The antibody Fv covered a surface of helices and loops on fructose PTS transporter subunit IIA from Bacilli, where hydrophobic side chains lay among charged and polar ones. All structures and binding effects described here were computed, and none was measured.

The target sequence was: MLEAQNILLGLHADSQERVIRAVVQRASEIGKINDVEKTIQAVLDREQESTTGFGKGVAIPHGKTDGVKEPVLMFAKLASAVEWKSLDDQPVDMLFMILVPDTAQSEHLQILAKLARRLMHQDFVDHLRDANSAESITSYIQEQLA

The starting Fv was: VH: QVQLQESGPGLVKPSETLSLTCTVSGFSLSFYLLHWVRQAPGKGLEWLGVIVIDDISDYNTPFTSRLTISVDTSKNQFSLKLSSVTAADTAVYYCARQLSSGGLHWGQGTLVTVSS VL: EIVLTQSPDFQSVTPKEKVTITCRASQSVSSYLHWYQQKPDQSPKLLIKHATTLQSGIPSRFSGSGSGTDFTLTINSLEAEDAATYYCQQSYITPLTFGQGTKLEIK

The two are predicted to dock like this:
């Protein structure tokens, strides 16, 4: 599900759209995306319905579209915090992106639900913010979301 | 300025479902982290749960089988349903919005009495 | 679950005196601890957020200190309107938990 290649550390982008574009592009580079622009638009459209910025510097942008080939979870730590209209009015420096095909049934909600619940726990957020390698981050997230 | 107003029946019979609504003004429910907390008469504060994002809630362990929190964004409202109530569920019920610091901004509260 | 223990449970105080209320967490909550004032028949009102930050509109006689497991709310010159019950609350993890409360009365 989540591997080291799904992890972006020190991502440089100066806007929400540019962050989303960069992460979807990485998902495409690992073979998970059929249509990059359609997938970007699906995530942006979802963000317009309501923010995915939970607070504590964390967001979970997500999208469901036939532009996605296979379900994929991405994780990114940003080099600089970016405005996200978060629930606590703080900018975002860390995110999970969940991308699923139109044919995926409740998979999107199951992943989103697990992440949303874990994000209420500051130790989960702190551990990820302090972690510095894709391998340790991958192992931790897999353990916490199991 | 954000305002939260609880509404619902003040009296509920045992074994029935307690149902409350919180109406929010000055704040769009497109930005969640909305909580329910209760206070039994003469007792302390007890966190019931939160609706985090979309329809995703997290409930305090004793309530996981009886509690549902939901949002109606078109009415700028969120609600609580607590099934199979007993006299132990008599309390003042508060809705609250979580602020950037993690602290809560509270509604006015509404007393619900569970009695025959 | 993180248990918050306040001390004292009750205190009767003279106006203009300094009041100190403590809150101890069963494990570290970093600075994710908040203080509320609740007057009879009213909802809780946020006084101090994130351990030390005074909420907008709260008089400067209120202050908060501490981090980790040991936190203090201070009222530097008690006024009659400060008679209330005070609660600490942690937002470090769910379930959110509250201290048992400290009731202040005016002599």

Numbering is sequential along each chain. Binder residues are labelled heavy or light, and all others belong to the target.

The first design combined heavy I53D and I56V, where heavy Ile53 had rested against Thr52 and heavy Ile56 against Leu112 and Ala113. It was expected to be a far weaker binder than the start. No reliable pose emerged, though an added charge and a shorter side chain could each have compromised hydrophobic packing.

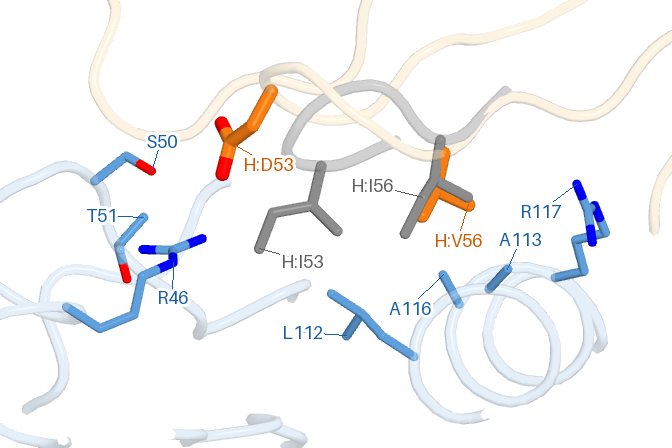
Heavy I53D and I56V are laid onto the earlier pose near Arg46, Thr51, Leu112 and Ala113, with old side chains gray, new ones orange and target residues blue. Throughout, dashed lines are the polar contacts of just the one model drawn; only those that persist from model to model count as bonds in the text.

Heavy I56F changed the same isoleucine beside Leu112 and Ala113, while light I93Q replaced one touching His121. The pair was predicted to diminish binding. This complex could not be modelled with confidence either, so crowding of the target helix by the phenyl ring remained a conjecture.

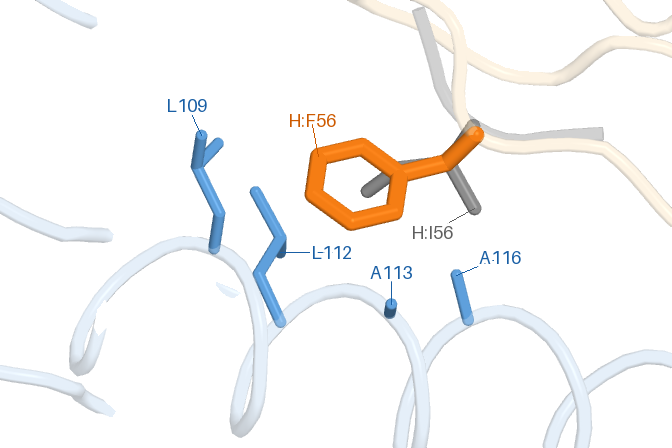
Heavy I56F is laid onto the earlier pose beside Leu109, Leu112, Ala113 and Ala116.

Heavy S57T, at a serine whose backbone hydrogen-bonded to Arg117, was paired with light I93S at the His121 contact. Predicted binding stayed level with the start. Both interactions survived, consistent with a backbone bond depending little on its side chain.

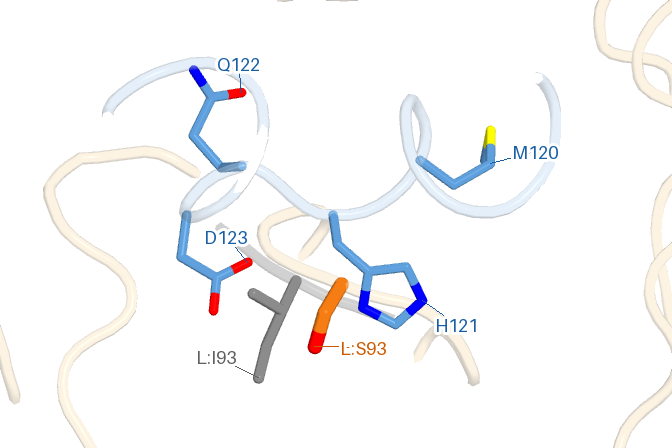
Light I93S is shown with Met120, His121, Gln122 and Asp123.

Heavy L33H replaced a leucine lying against Met120. The edit was expected to help and was carried forward. The histidine hydrogen-bonded to the backbone of Phe54 and lay against Phe54 and Leu87. Nearby, heavy Val50 and heavy Asp58 met Met120 and heavy Asp54 reached Leu112, while heavy Val52 left Ala116. The imidazole probably suited this site because it could both pack and satisfy a polar backbone group, whereas leucine could only pack.

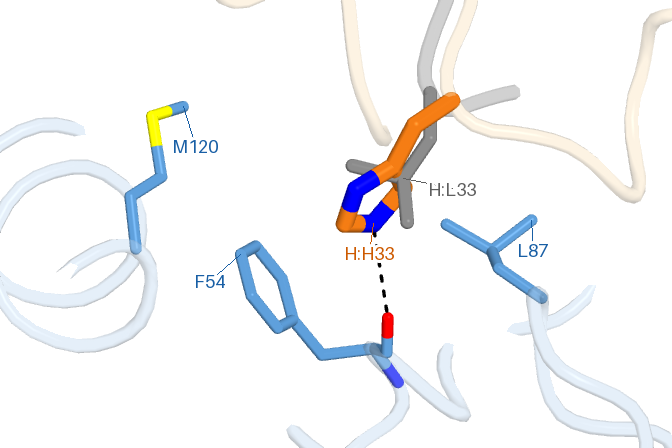
Heavy L33H is shown among Phe54, Leu87 and Met120.

On this background, light I93S alone shortened the side chain touching His121. Little change in binding was predicted. Serine still met His121, although light Tyr92 lost contact with Asp123, suggesting that the isoleucine's bulk contributed little.

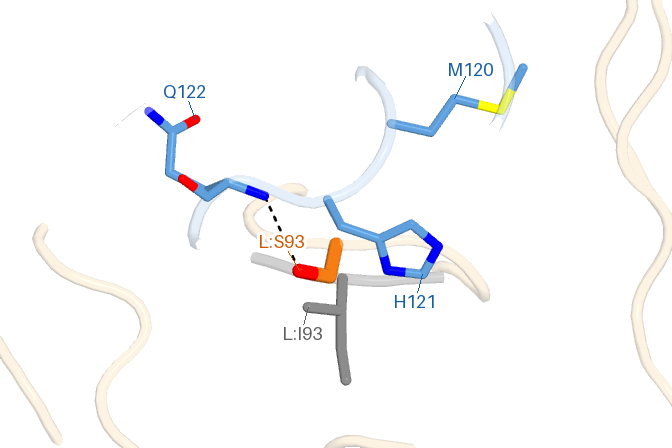
Light I93S appears beside Met120, His121 and Gln122.

Heavy F31E and V52L replaced a phenylalanine on Thr51 and a valine on Phe54 and Met120. Together they were predicted to boost binding greatly, giving the best design so far. The glutamate only grazed Leu87, while the leucine kept both of valine's partners and added Ala116. Heavy Val50 and heavy Asp58 drew away from Met120. Leucine may have filled the hydrophobic patch more fully, and glutamate may have suited a largely exposed position, but their contributions could not be separated.

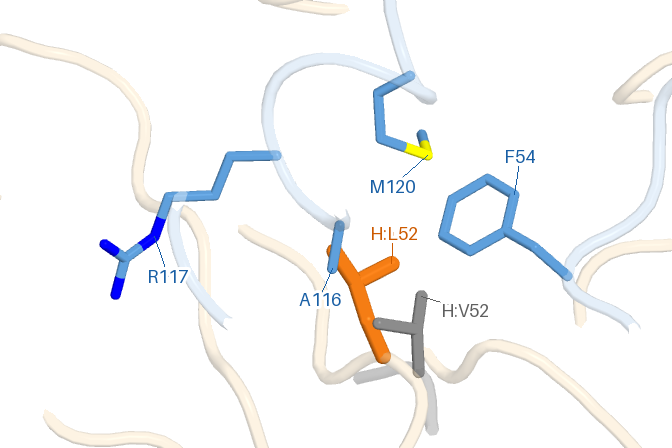
Heavy V52L is shown with Phe54, Ala116, Arg117 and Met120.

Heavy S57T and light I93S were then applied to this design, at the backbone bond to Arg117 and the contact with His121. They were expected neither to help nor to hurt. Each new residue kept its predecessor's interaction, which probably explained the tolerance.

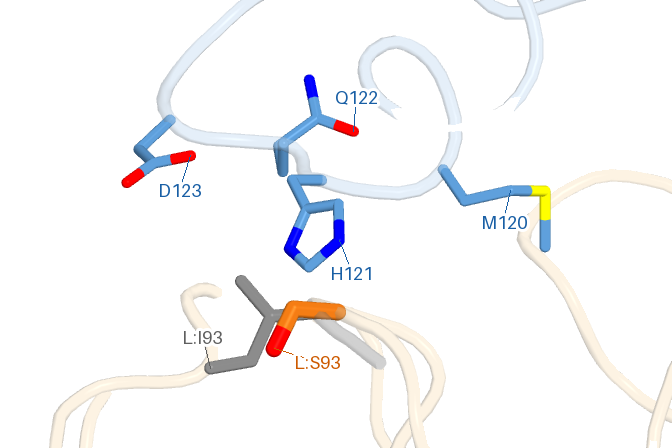
Light I93S is drawn against the target segment from Met120 to Asp123.

Another design joined heavy L29V, at a leucine without a persistent target contact, to light I93S beside His121. Its predicted binding was about that of the best design so far. The valine also stayed off the target, and the serine hydrogen-bonded to His121, perhaps an even exchange for the lost packing.

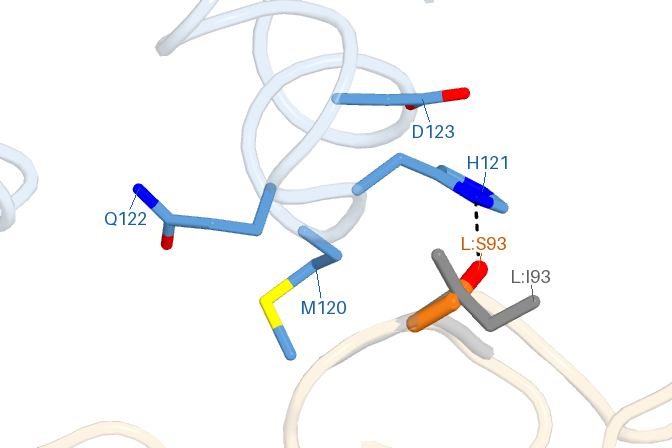
Light I93S is shown near His121 and its neighbours Met120, Gln122 and Asp123.

Heavy E31L altered the glutamate grazing Leu87, and light Y92L a tyrosine that lay across Gln122 and Asp123 and bonded backbone to backbone with Gln122. A large loss of binding was predicted. Heavy Leu31 touched Thr51, while light Leu92 kept both interactions with Gln122 but lost Asp123. The cause may have been removal of the broad aromatic ring, the return of a hydrophobic residue to heavy position 31, or both.

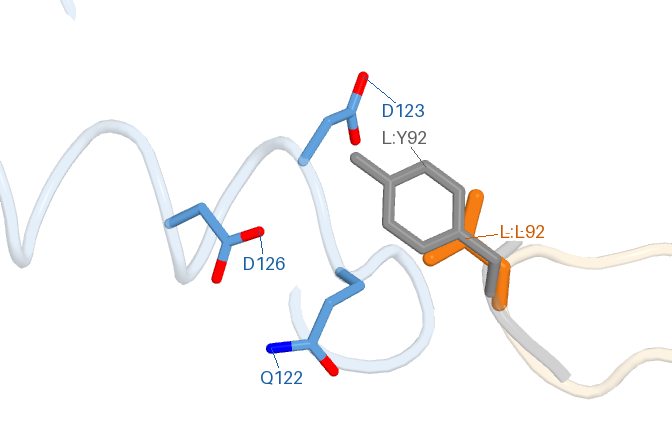
Light Y92L is shown with Gln122, Asp123 and Asp126.

Light I93S, at the His121 contact, next accompanied light L96F, whose leucine had no lasting partner on the target. Expected binding was essentially unchanged. The serine hydrogen-bonded to His121 and the phenylalanine reached Met120, so an added contact did not guarantee a predicted gain.

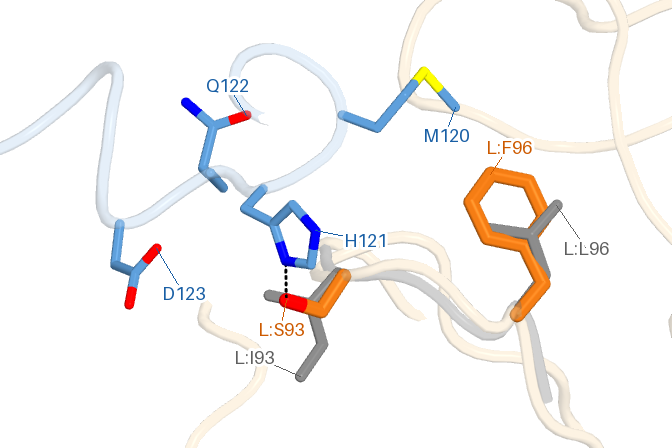
Light I93S and L96F appear with Met120, His121, Gln122 and Asp123.

Light I93S was also made by itself on this background, again removing the isoleucine against His121. The edit was predicted to be neutral. Serine merely brushed Met120 and His121, further suggesting that close packing here was dispensable.

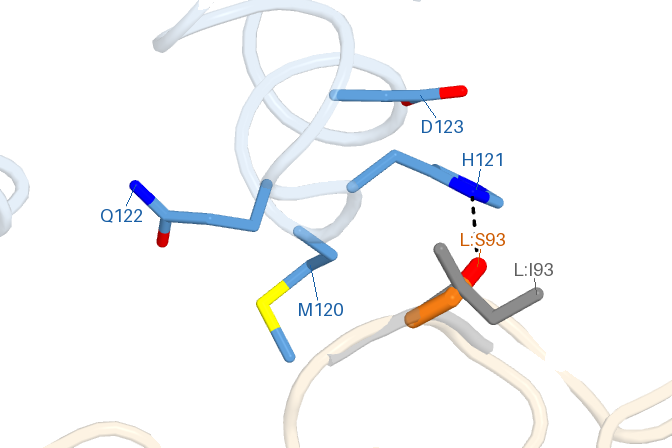
Light I93S is viewed alongside Met120 through Asp123.

Heavy L29V and S57T were combined, changing the leucine that lay off the target and the serine bonded through its backbone to Arg117. The result was expected to be a stronger binder, and both edits were kept. Valine still had no steady partner and threonine made the same bond, so the contacts did not explain the gain. The two β-branched residues may have steadied their loops, although neither had shown a benefit when paired with light I93S.

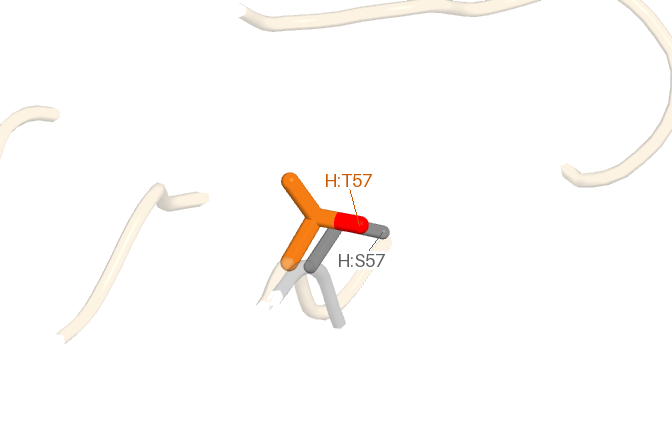
Heavy S57T is shown with no target residue close enough to be drawn.

Heavy D54G removed an aspartate that formed a salt bridge with Arg46, hydrogen-bonded to His62 and touched Leu112. This single edit was expected to hurt severely. Glycine scarcely reached Arg46, and heavy Ile53 lost Ile60, although heavy Glu31 gained Thr51 and heavy Ser100 gained Asp88. The carboxylate had probably anchored the loop to these polar partners, and glycine's flexibility may have compounded its loss.

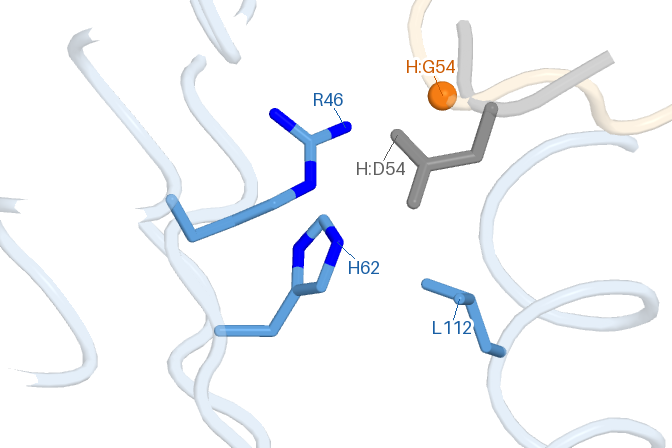
Heavy D54G is shown with Arg46, His62 and Leu112.

Heavy V50M lengthened a valine in faint contact with Met120, while light T94H replaced a threonine that lay against Met120 and hydrogen-bonded to His121. These edits were predicted to diminish binding sharply. Both new residues pressed against Met120, and the histidine touched His121 without the hydrogen bond. Contact with Arg117 passed from heavy Ile56 to heavy Leu52. Either the missing bond or crowding around Met120 could have been responsible.

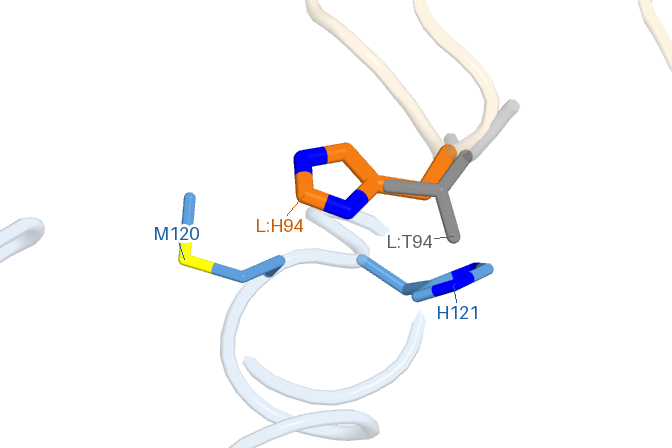
Light T94H appears beside Met120 and His121.

Heavy H33F and light Y92V replaced the histidine that bonded to the Phe54 backbone and touched Phe54 and Leu87, and the tyrosine spanning Gln122 and Asp123. A much weaker binder was expected. Phenylalanine contacted Phe54, Leu87 and Met120 but lacked the hydrogen bond, while valine retained Gln122 and lost Asp123. Heavy Leu52 also left Phe54, and heavy Ser100 met Asp88. The result fitted a preference for a polar ring at heavy 33 and a large one at light 92, without isolating either.

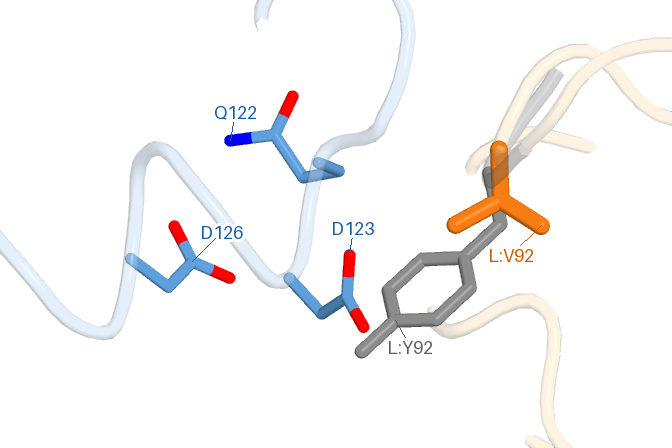
Light Y92V is drawn with Gln122, Asp123 and Asp126.

The best design overall carried heavy L29V, F31E, L33H, V52L and S57T. Its interface was modelled with confidence, and it was expected to be a far stronger binder than the start.

Its sequence was: VH: QVQLQESGPGLVKPSETLSLTCTVSGFSVSEYHLHWVRQAPGKGLEWLGVILIDDITDYNTPFTSRLTISVDTSKNQFSLKLSSVTAADTAVYYCARQLSSGGLHWGQGTLVTVSS VL: EIVLTQSPDFQSVTPKEKVTITCRASQSVSSYLHWYQQKPDQSPKLLIKHATTLQSGIPSRFSGSGSGTDFTLTINSLEAEDAATYYCQQSYITPLTFGQGTKLEIK

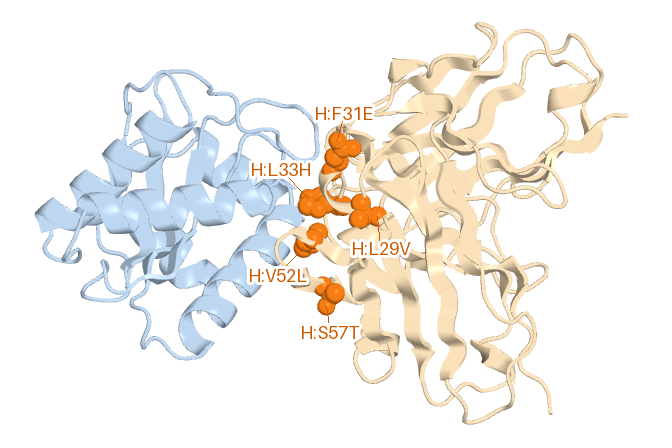
The whole final complex is shown with the target pale blue, the binder pale orange and side chains differing from the start as orange spheres.

The predictions favored hydrophobic packing around Phe54, Ala116 and Met120, flanked by specific polar bonds. The clearest preferences, each resting on a single edit, were for aspartate at heavy 54, facing Arg46 and His62, and histidine at heavy 33, bonding to the Phe54 backbone. Paired edits gave less direct support to leucine at heavy 52 with glutamate at heavy 31, isoleucines at heavy 53 and 56, valine at heavy 29 with threonine at heavy 57, tyrosine at light 92 and a small hydrogen-bonding threonine at light 94. Light 93 accepted isoleucine or serine. The predictions disfavored designs that gave up the polar anchors, traded light Tyr92 for a smaller aliphatic residue, or placed bulkier side chains at heavy 56 or at heavy 50 and light 94 together.